# Antibody variants against a nuclear transport factor 2 family protein

The target, a nuclear transport factor 2 family protein from Pseudomonadota, presents a site where acidic and basic side chains lie close together beside nonpolar patches. A binder must cover the nonpolar surface while accommodating both kinds of charge, since a group attracted to one residue may be repelled by its neighbour.

Target sequence: MFKSFLIAISVTFFSLNAFADKASDKVAIEAAVNDYFQGQGEASKERLFRGFAAEHATMVGVVKDETGKEVIKSWKDMTSVLNKWASNKKPAGGDLDGEIISLNVVDDRLAVVLFRSTTRFYDALTLAKVNHEWKIIGKSYILQ

Starting antibody Fv: VH: QVQLQESGPGLVKPSQTLSLTCSFSGFSLKKSFFPVGWIRQPSGKGLEWLAYISNLSSTVYNPSLKSRLTISKDTSKNQVSLKITSVTAADTAVYFCARTKYASLYYWGQGTLVTVSS VL: DIQMTQSTSSLSASVGDRVTITCRASQRIYSFLAWYQQKPGKAVKLLIYYASKLASGVPSRFSGSGSGTDYTLTISSLQQEDFATYFCQQYYSYPETFGQGTKLEIK

This is the structural model for those sequences.
């Protein structure tokens, strides 16, 4: 009886811990990316501010100027950016298609996500776990 | 038009595994960036969220049933499945699948009754 | 876990009445609150999302309000088809949870 009990405990403990922890973080990271992407299309302040750590997050993009030359634009304050997206009077809508290309997590606290919209841009998103919640702390993008 | 349809066994004996399938039309699970989930309702009672599955097949479960639940998807068939192991009479309910929009449960199936009985 | 409480389990009202159904969260949910309608033998229908926004095809007599932990669903002039059970739900954090429901009956 004693030996059987110890063997059962070891097997159960190992299997449950490995499965549960990784699935939970990936779901939360995907939810934050979804909040960003669909929140922009919805012009949803609620969703955008749940997805981003707005006061600390930054955005950098490679865009074209009026002559067609590629230049870098930077936004140091996502709060202004998110408020502008949320104020859009003609938003694209709430059923945008997009794809997470890759998702990698380090130390259960930091993540990088490569993401694409169907026709417009590619994102590299940096996320961190802040007080048990996953938030986007950086967005870098290029146009398709 | 987005539509969801549950199918299930109707009757399941105690201690067995309950298996349910949700079939989708009007959107593709392969390309959709919208979590799909399962909700249940015992007769005359409230609604209980059970699980979500994401577009990358990441899963989250209601902790009250977590060790007994498995959600999965088959993108080639445009289907999501739910399994509940070791069922008891407490698992008798109408089971709904739903797809999110605006982060909420926007599109619902009509539900399928599962009775757990000897 | 966030508990959702609908303090009234049933209400009686007449066609034309203004009805308010309340829902309280055990902690802040930042307007991640939905209202659902369910009639016997029918699918569940989303009415309100983000606490106050009408889902597509929902009549304008339905409205939602509230913030923090306290939220309300209002039906400004009841119609015959509005007699149903109404559930609130938070979707701010997992597990997502529902109120126990408020059944709206004909007086």
């Amino acid at each position: 009886m004693f030996k059987s009990f110890l063997i059962a405990i070891s097997v159960t403990f190992f299997s449950l811990n490995a499965f549960a922890d990784k699935a939970s973080d990936k779901v939360a990271i995907e939810a934050a990316v979804n909040d960003y992407f669909q929140g922009q299309g919805e012009a949803s302040k609620e969703r955008l501010f749940r997805g981003f750590a707005a006061e600390h997050a930054t955005m950098v993009g490679v865009v074209k100027d009026e002559t067609g030359k590629e230049v870098i634009k930077s936004w140091k304050d996502m709060t202004s950016v998110l408020n502008k997206w949320a104020s859009n009077k003609k938003p694209a809508g709430g059923d945008l298609d997009g794809e997470i290309i890759s998702l990698n997590v380090v130390d259960d606290r930091l993540a990088v996500v490569l993401f694409r919209s169907t026709t417009r841009f590619y994102d590299a998103l940096t996320l961190a776990k802040v007080n048990h919640e996953w938030k986007i702390i950086g967005k870098s993008y290029i146009l398709q | 038009q987005v539509q969801l349809q549950e199918s299930g066994p109707g009757l399941v004996k105690p201690s067995q595994t309950l298996s349910l399938t949700c079939s989708f039309s009007g959107f593709s699970l392969k390309k959709s960036f919208f979590p799909v989930g399962w909700i249940r309702q015992p007769s005359g009672k409230g609604l209980e969220w059970l699980a979500y599955i994401s577009n990358l097949s990441s899963t989250v479960y209601n902790p009250s049933l977590k060790s007994r639940l498995t959600i999965s998807k088959d993108t080639s068939k445009n289907q999501v499945s739910l399994k509940i192991t070791s069922v008891t009479a407490a698992d008798t309910a109408v089971y709904f699948c739903a797809r999110t929009k605006y982060a909420s449960l926007y599109y619902w199936g009509q539900g399928t009754l599962v009775t757990v009985s000897s | 876990d966030i508990q959702m409480t609908q303090s009234t389990s049933s209400l009686s009202a007449s066609v034309g009445d203004r009805v308010t159904i309340t829902c309280r969260a055990s902690q802040r949910i930042y307007s991640f609150l939905a209202w659902y309608q369910q009639k016997p033998g029918k699918a569940v229908k989303l009415l309100i999302y983000y606490a106050s926004k009408l889902a597509s095809g929902v009549p304008s007599r339905f409205s939602g309000s509230g913030s923090g932990t306290d939220y309300t669903l209002t039906i400004s002039s009841l119609q015959q088809e509005d007699f149903a059970t109404y559930f609130c739900q938070q979707y701010y954090s997992y597990p997502e949870t529902f109120g126990q429901g408020t059944k709206l009956e004909i007086k």

All structures here are models, and every effect on binding is computed from them rather than measured. Antibody residues are marked HC (heavy chain) or LC (light chain) and numbered sequentially along each chain; unmarked residues belong to the target. Each variant is built on and compared with the baseline, the best design so far.

## 1. HC F34D + LC Y91S

HC F34D + LC Y91S is predicted to stabilize the complex. In CDR-H1, HC F34 rests against Q38 and D95. The aspartate keeps the Q38 contact and adds a hydrogen bond to N34 and a salt bridge to R47, although it lies near acidic E42 and D95. LC position 91 in CDR-L3 retains its backbone hydrogen bond to R50. The two contributions cannot be separated, and both mutations enter the baseline.

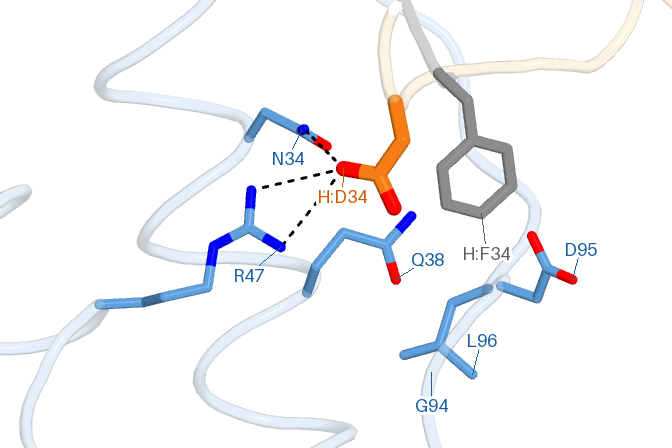
HC F34D beside N34, Q38, R47 and D95, with the old side chain gray, the new one orange and target residues blue. The close-ups each come from a single predicted structure, whose polar contacts are dashed; the description keeps to bonds found in a majority of the models.

## 2. HC T59L + HC Y102T + LC Y94F

Predicted affinity is much lower for HC T59L + HC Y102T + LC Y94F. Of the original residues, only HC Y102 in CDR-H3 engages the target substantially, through packing and a backbone hydrogen bond with E42. Losing its ring may matter, but the variant yields no reliable structure to confirm this.

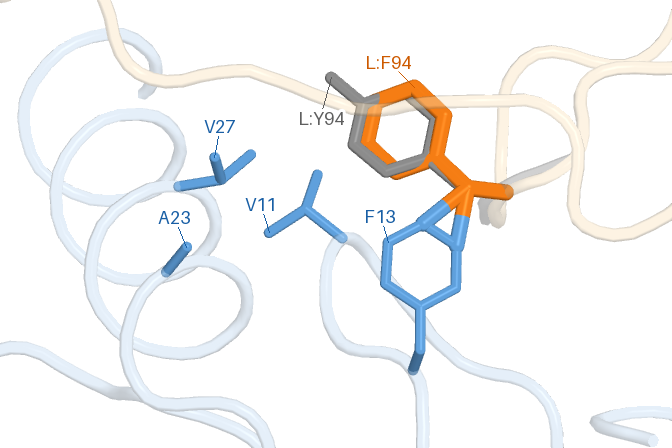
LC Y94F with target V11, F13, A23 and V27.

## 3. HC P35A

HC P35A is predicted to destabilize the complex severely. The proline only grazes N34, and the variant cannot be placed with confidence, so contacts do not explain the loss. Proline's rigid backbone may help hold CDR-H1 in shape.

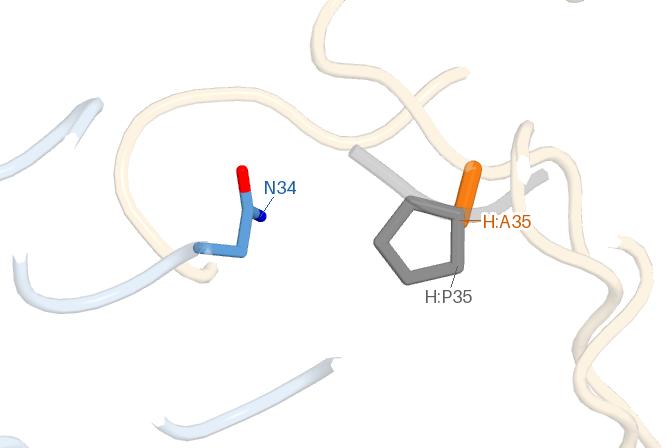
HC P35A near N34, overlaid on the baseline pose.

## 4. HC F33L + LC F32W

HC F33L + LC F32W is expected to hurt considerably. HC F33 nestles among V33, N34, F37, G98, I100 and F115, while LC F32 in CDR-L1 lies against E46, R47 and R50. Two packing surfaces change at once and the resulting pose is uncertain, leaving the cause open.

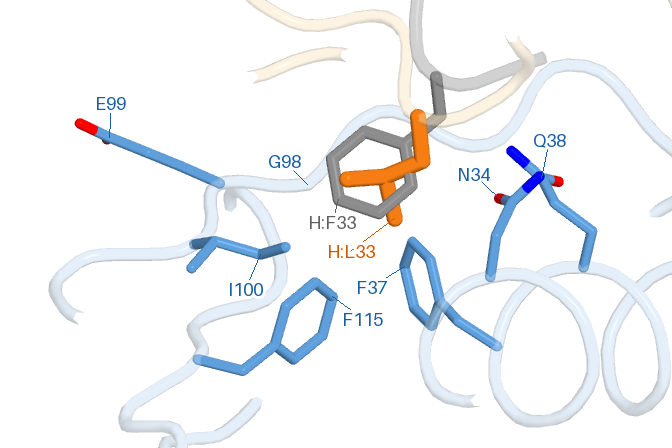
HC F33L amid N34, F37, G98, I100 and F115.

## 5. HC D34S

HC D34S leaves predicted affinity about the same and is not retained. Serine gives up the R47 salt bridge and N34 hydrogen bond, but also removes a negative charge near E42 and D95. Lost attraction and relieved repulsion may roughly cancel.

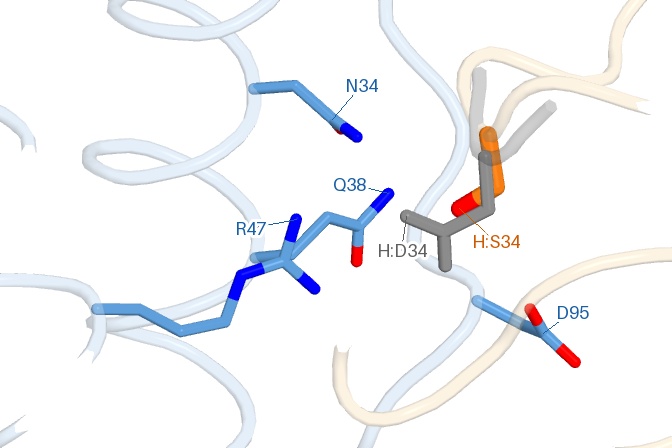
HC D34S with N34, Q38, R47 and D95.

## 6. HC S54F

HC S54F is predicted to boost binding greatly. This CDR-H2 position trades a hydrogen bond to E30 for packing across helical V27, E30 and A31. Backbone hydrogen bonds also appear from HC N55 to E30 and from HC F33 to N34. The broad ring probably buries surface that serine leaves exposed. The mutation joins the baseline.

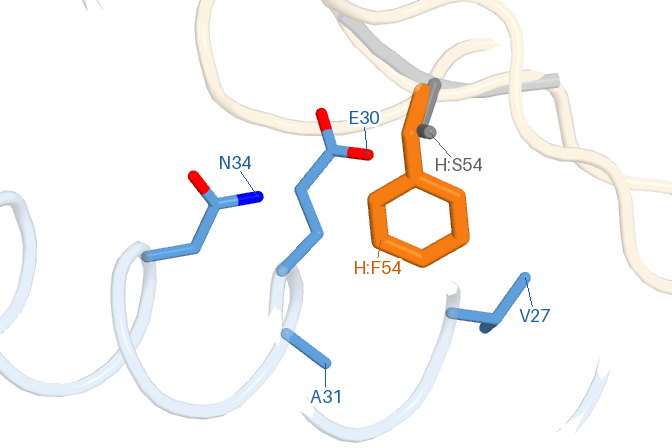
HC S54F beside V27, E30, A31 and N34.

## 7. HC F54I + HC A103I + LC Y30G

The predicted effect of HC F54I + HC A103I + LC Y30G is strongly negative, and no dependable pose emerges. HC F54 covers the target helix, whereas HC A103 and LC Y30 make only glancing contacts. Loss of the ring, crowding by a larger residue and added flexibility from glycine are all possible causes.

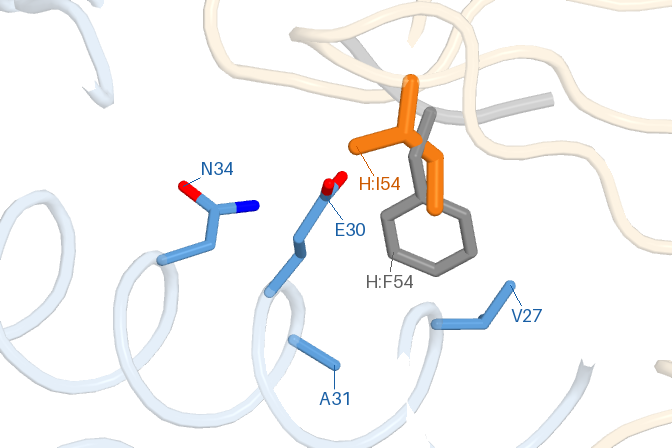
HC F54I with V27, E30, A31 and N34.

## 8. HC K101I

For HC K101I, the predicted effect is neutral, and the baseline stands. A CDR-H3 salt bridge to D95 gives way to packing against G94 and D95, and HC Y102 also reaches G94. The added packing plausibly compensates for the lost charge pair.

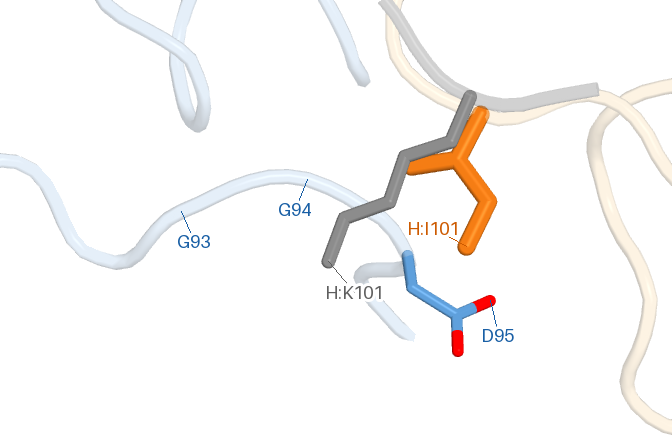
HC K101I next to G93, G94 and D95.

## 9. HC S58H + HC V60F + LC S91N

HC S58H + HC V60F + LC S91N is predicted to diminish binding sharply. Both HC positions still touch V27, the histidine still hydrogen-bonds to E30, and the LC backbone bond to R50 persists. These contacts do not account for the drop, though three larger side chains may strain the fit.

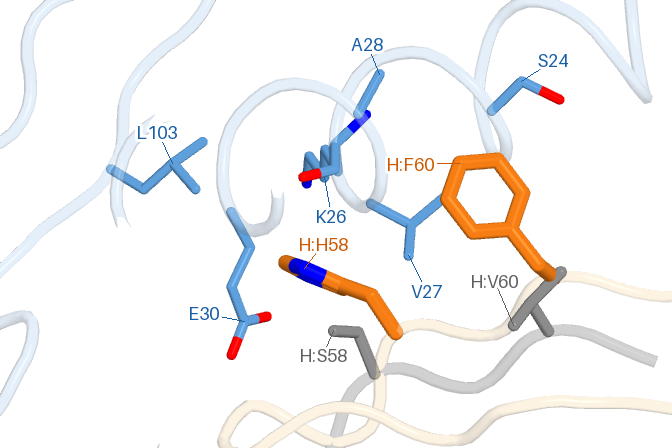
HC S58H + HC V60F near K26, V27 and E30.

## 10. LC F32W

On its own, LC F32W is predicted to destabilize the complex. Tryptophan meets E46, R47 and R50 as phenylalanine does, but the backbone hydrogen bonds from LC S91 to R50 and HC F33 to N34 disappear. The larger ring may shift the interface, which could also contribute to the result of variant 4.

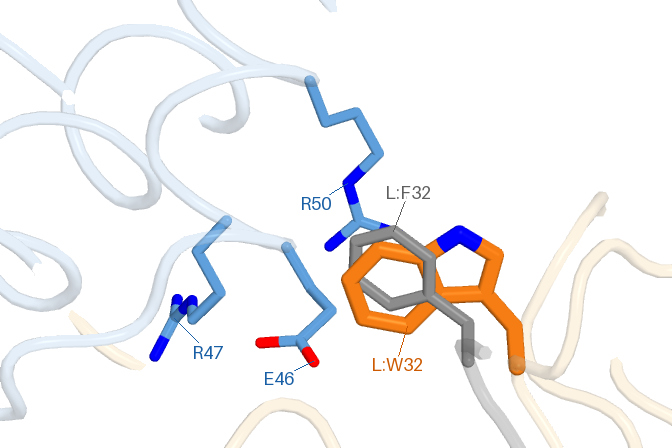
LC F32W against E46, R47 and R50.

## 11. LC F32Y + LC Y50K

With LC F32Y + LC Y50K, predicted affinity is far lower and the binding geometry is unresolved. In the baseline, LC Y50 of CDR-L2 hydrogen-bonds to E42 and S44 and, like LC F32, contacts E46 and R47. A lysine near R47 or an extra hydroxyl on the neighbouring ring could be unfavorable.

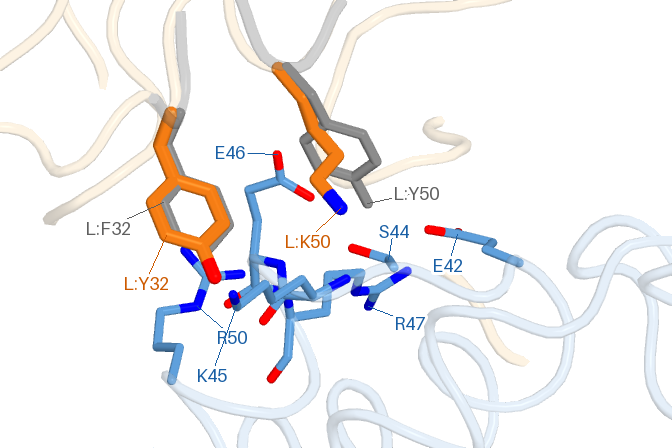
LC F32Y + LC Y50K overlaid on the baseline pose, with E42, S44, E46, R47 and R50.

## 12. HC S58M + HC T59V

HC S58M + HC T59V is expected to hurt substantially. Methionine touches K26 and V27 but lacks serine's hydrogen bond to E30, while HC position 59 stays peripheral. Because histidine keeps that bond in variant 9, which also fares poorly, small size may matter at HC position 58. Neither variant isolates it.

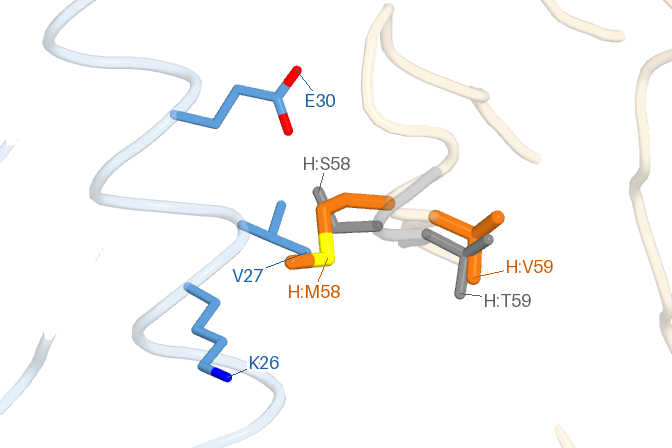
HC S58M + HC T59V beside K26, V27 and E30.

## 13. HC L56I + LC Y50L

Predicted binding is essentially unchanged by HC L56I + LC Y50L, and neither mutation is kept. Isoleucine preserves the E30 and I100 contacts and adds K26. LC L50 loses the hydrogen bonds to E42 and S44, retaining only contact with E46. Either those bonds contribute little, or other changes offset their loss.

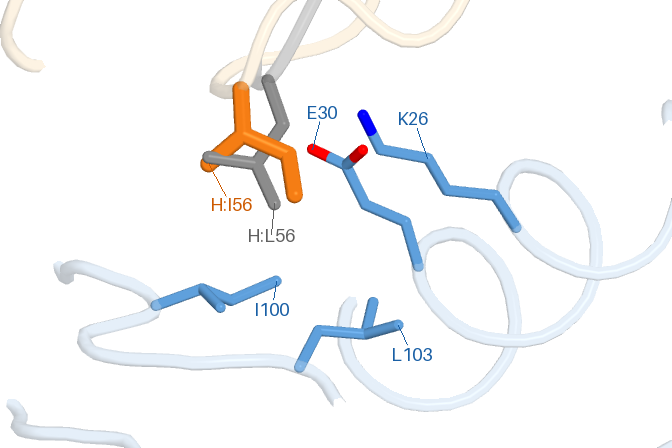
HC L56I among K26, E30, I100 and L103.

## 14. HC F33L + HC K101T + LC Y92Q

The predicted effect of HC F33L + HC K101T + LC Y92Q is positive. Leucine covers less of the target but keeps F37, G98, F115 and the backbone bond to N34. Threonine forfeits the D95 salt bridge, while adjacent HC Y102 gains packing against G94 and a hydrogen bond to its backbone. LC Q92 loses packing with R50 but keeps its backbone bond. No single mutation can be credited, and all three enter the baseline.

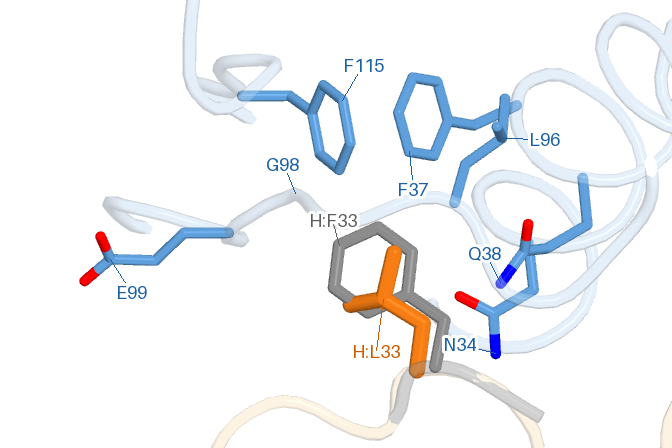
HC F33L with N34, F37, G98 and F115.

## 15. HC T59D + LC F32H

HC T59D + LC F32H is predicted to diminish binding greatly, and the complex cannot be modelled reliably. Histidine offers a smaller, more polar ring where LC F32 meets E46, R47 and R50. Aspartate introduces charge where HC T59 skims nonpolar V27. Either could be responsible.

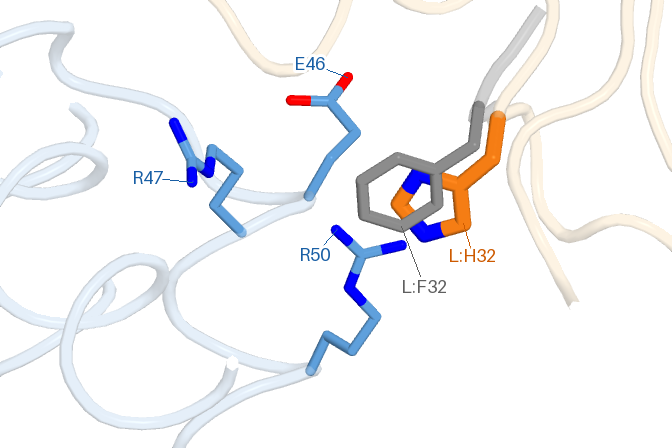
LC F32H overlaid on the baseline pose beside E46, R47 and R50.

## 16. HC A103R

HC A103R is predicted to destabilize the complex strongly. The CDR-H3 alanine lightly touches E42, R47 and R50. Arginine forms a salt bridge with D35 but presses its positive charge against R47 and R50, and the hydrogen bonds from LC Y50 to S44 and LC S91 to R50 vanish. Repulsion and crowding probably outweigh the new charge pair.

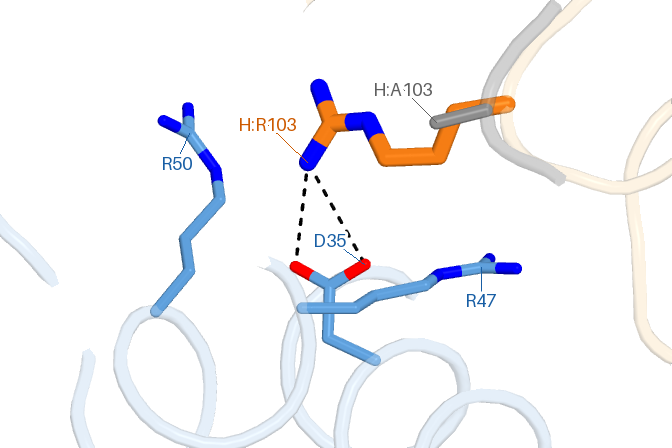
HC A103R among D35, R47 and R50.

## The resulting design and what the predictions favor

The best design is variant 14, with a confidently modelled interface and much higher predicted affinity than the start. It carries HC F33L + HC F34D + HC S54F + HC K101T + LC Y91S + LC Y92Q.

Final sequence: VH: QVQLQESGPGLVKPSQTLSLTCSFSGFSLKKSLDPVGWIRQPSGKGLEWLAYIFNLSSTVYNPSLKSRLTISKDTSKNQVSLKITSVTAADTAVYFCARTTYASLYYWGQGTLVTVSS VL: DIQMTQSTSSLSASVGDRVTITCRASQRIYSFLAWYQQKPGKAVKLLIYYASKLASGVPSRFSGSGSGTDYTLTISSLQQEDFATYFCQQSQSYPETFGQGTKLEIK

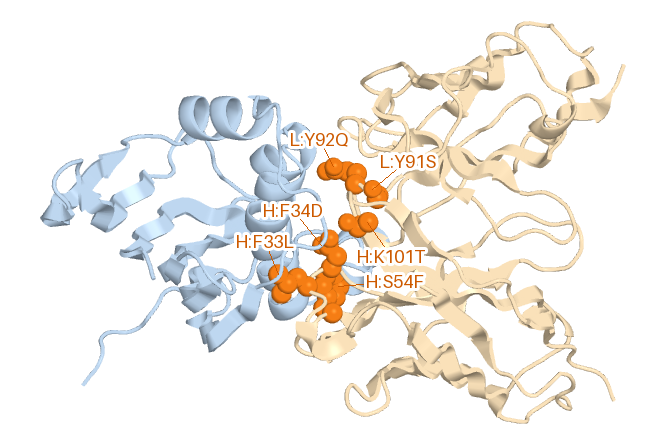
The whole final complex, with the target pale blue, the binder pale orange and side chains that differ from the start as orange spheres.

The predictions favor nonpolar coverage of two patches. The clearest preference is for phenylalanine at HC position 54, over V27, E30 and A31. A hydrophobic residue at HC position 33, leucine or phenylalanine, covers F37 and F115. Nearby, the favored designs keep proline at HC position 35, an aliphatic residue at HC position 56 against I100, and small, polar HC S58 bonded to E30.

On the charged part of the site, the models favor LC F32 against E46, R47 and R50, HC Y102 spanning E42 and G94, and CDR-L3 backbone hydrogen bonds to R50. Salt bridges from HC positions 34 and 101 appear replaceable, while that from HC R99 to D95 is untested. The predictions argue against replacing HC P35, enlarging LC F32 or placing a long cationic side chain at HC position 103 and, less certainly, against adding bulk around HC S58.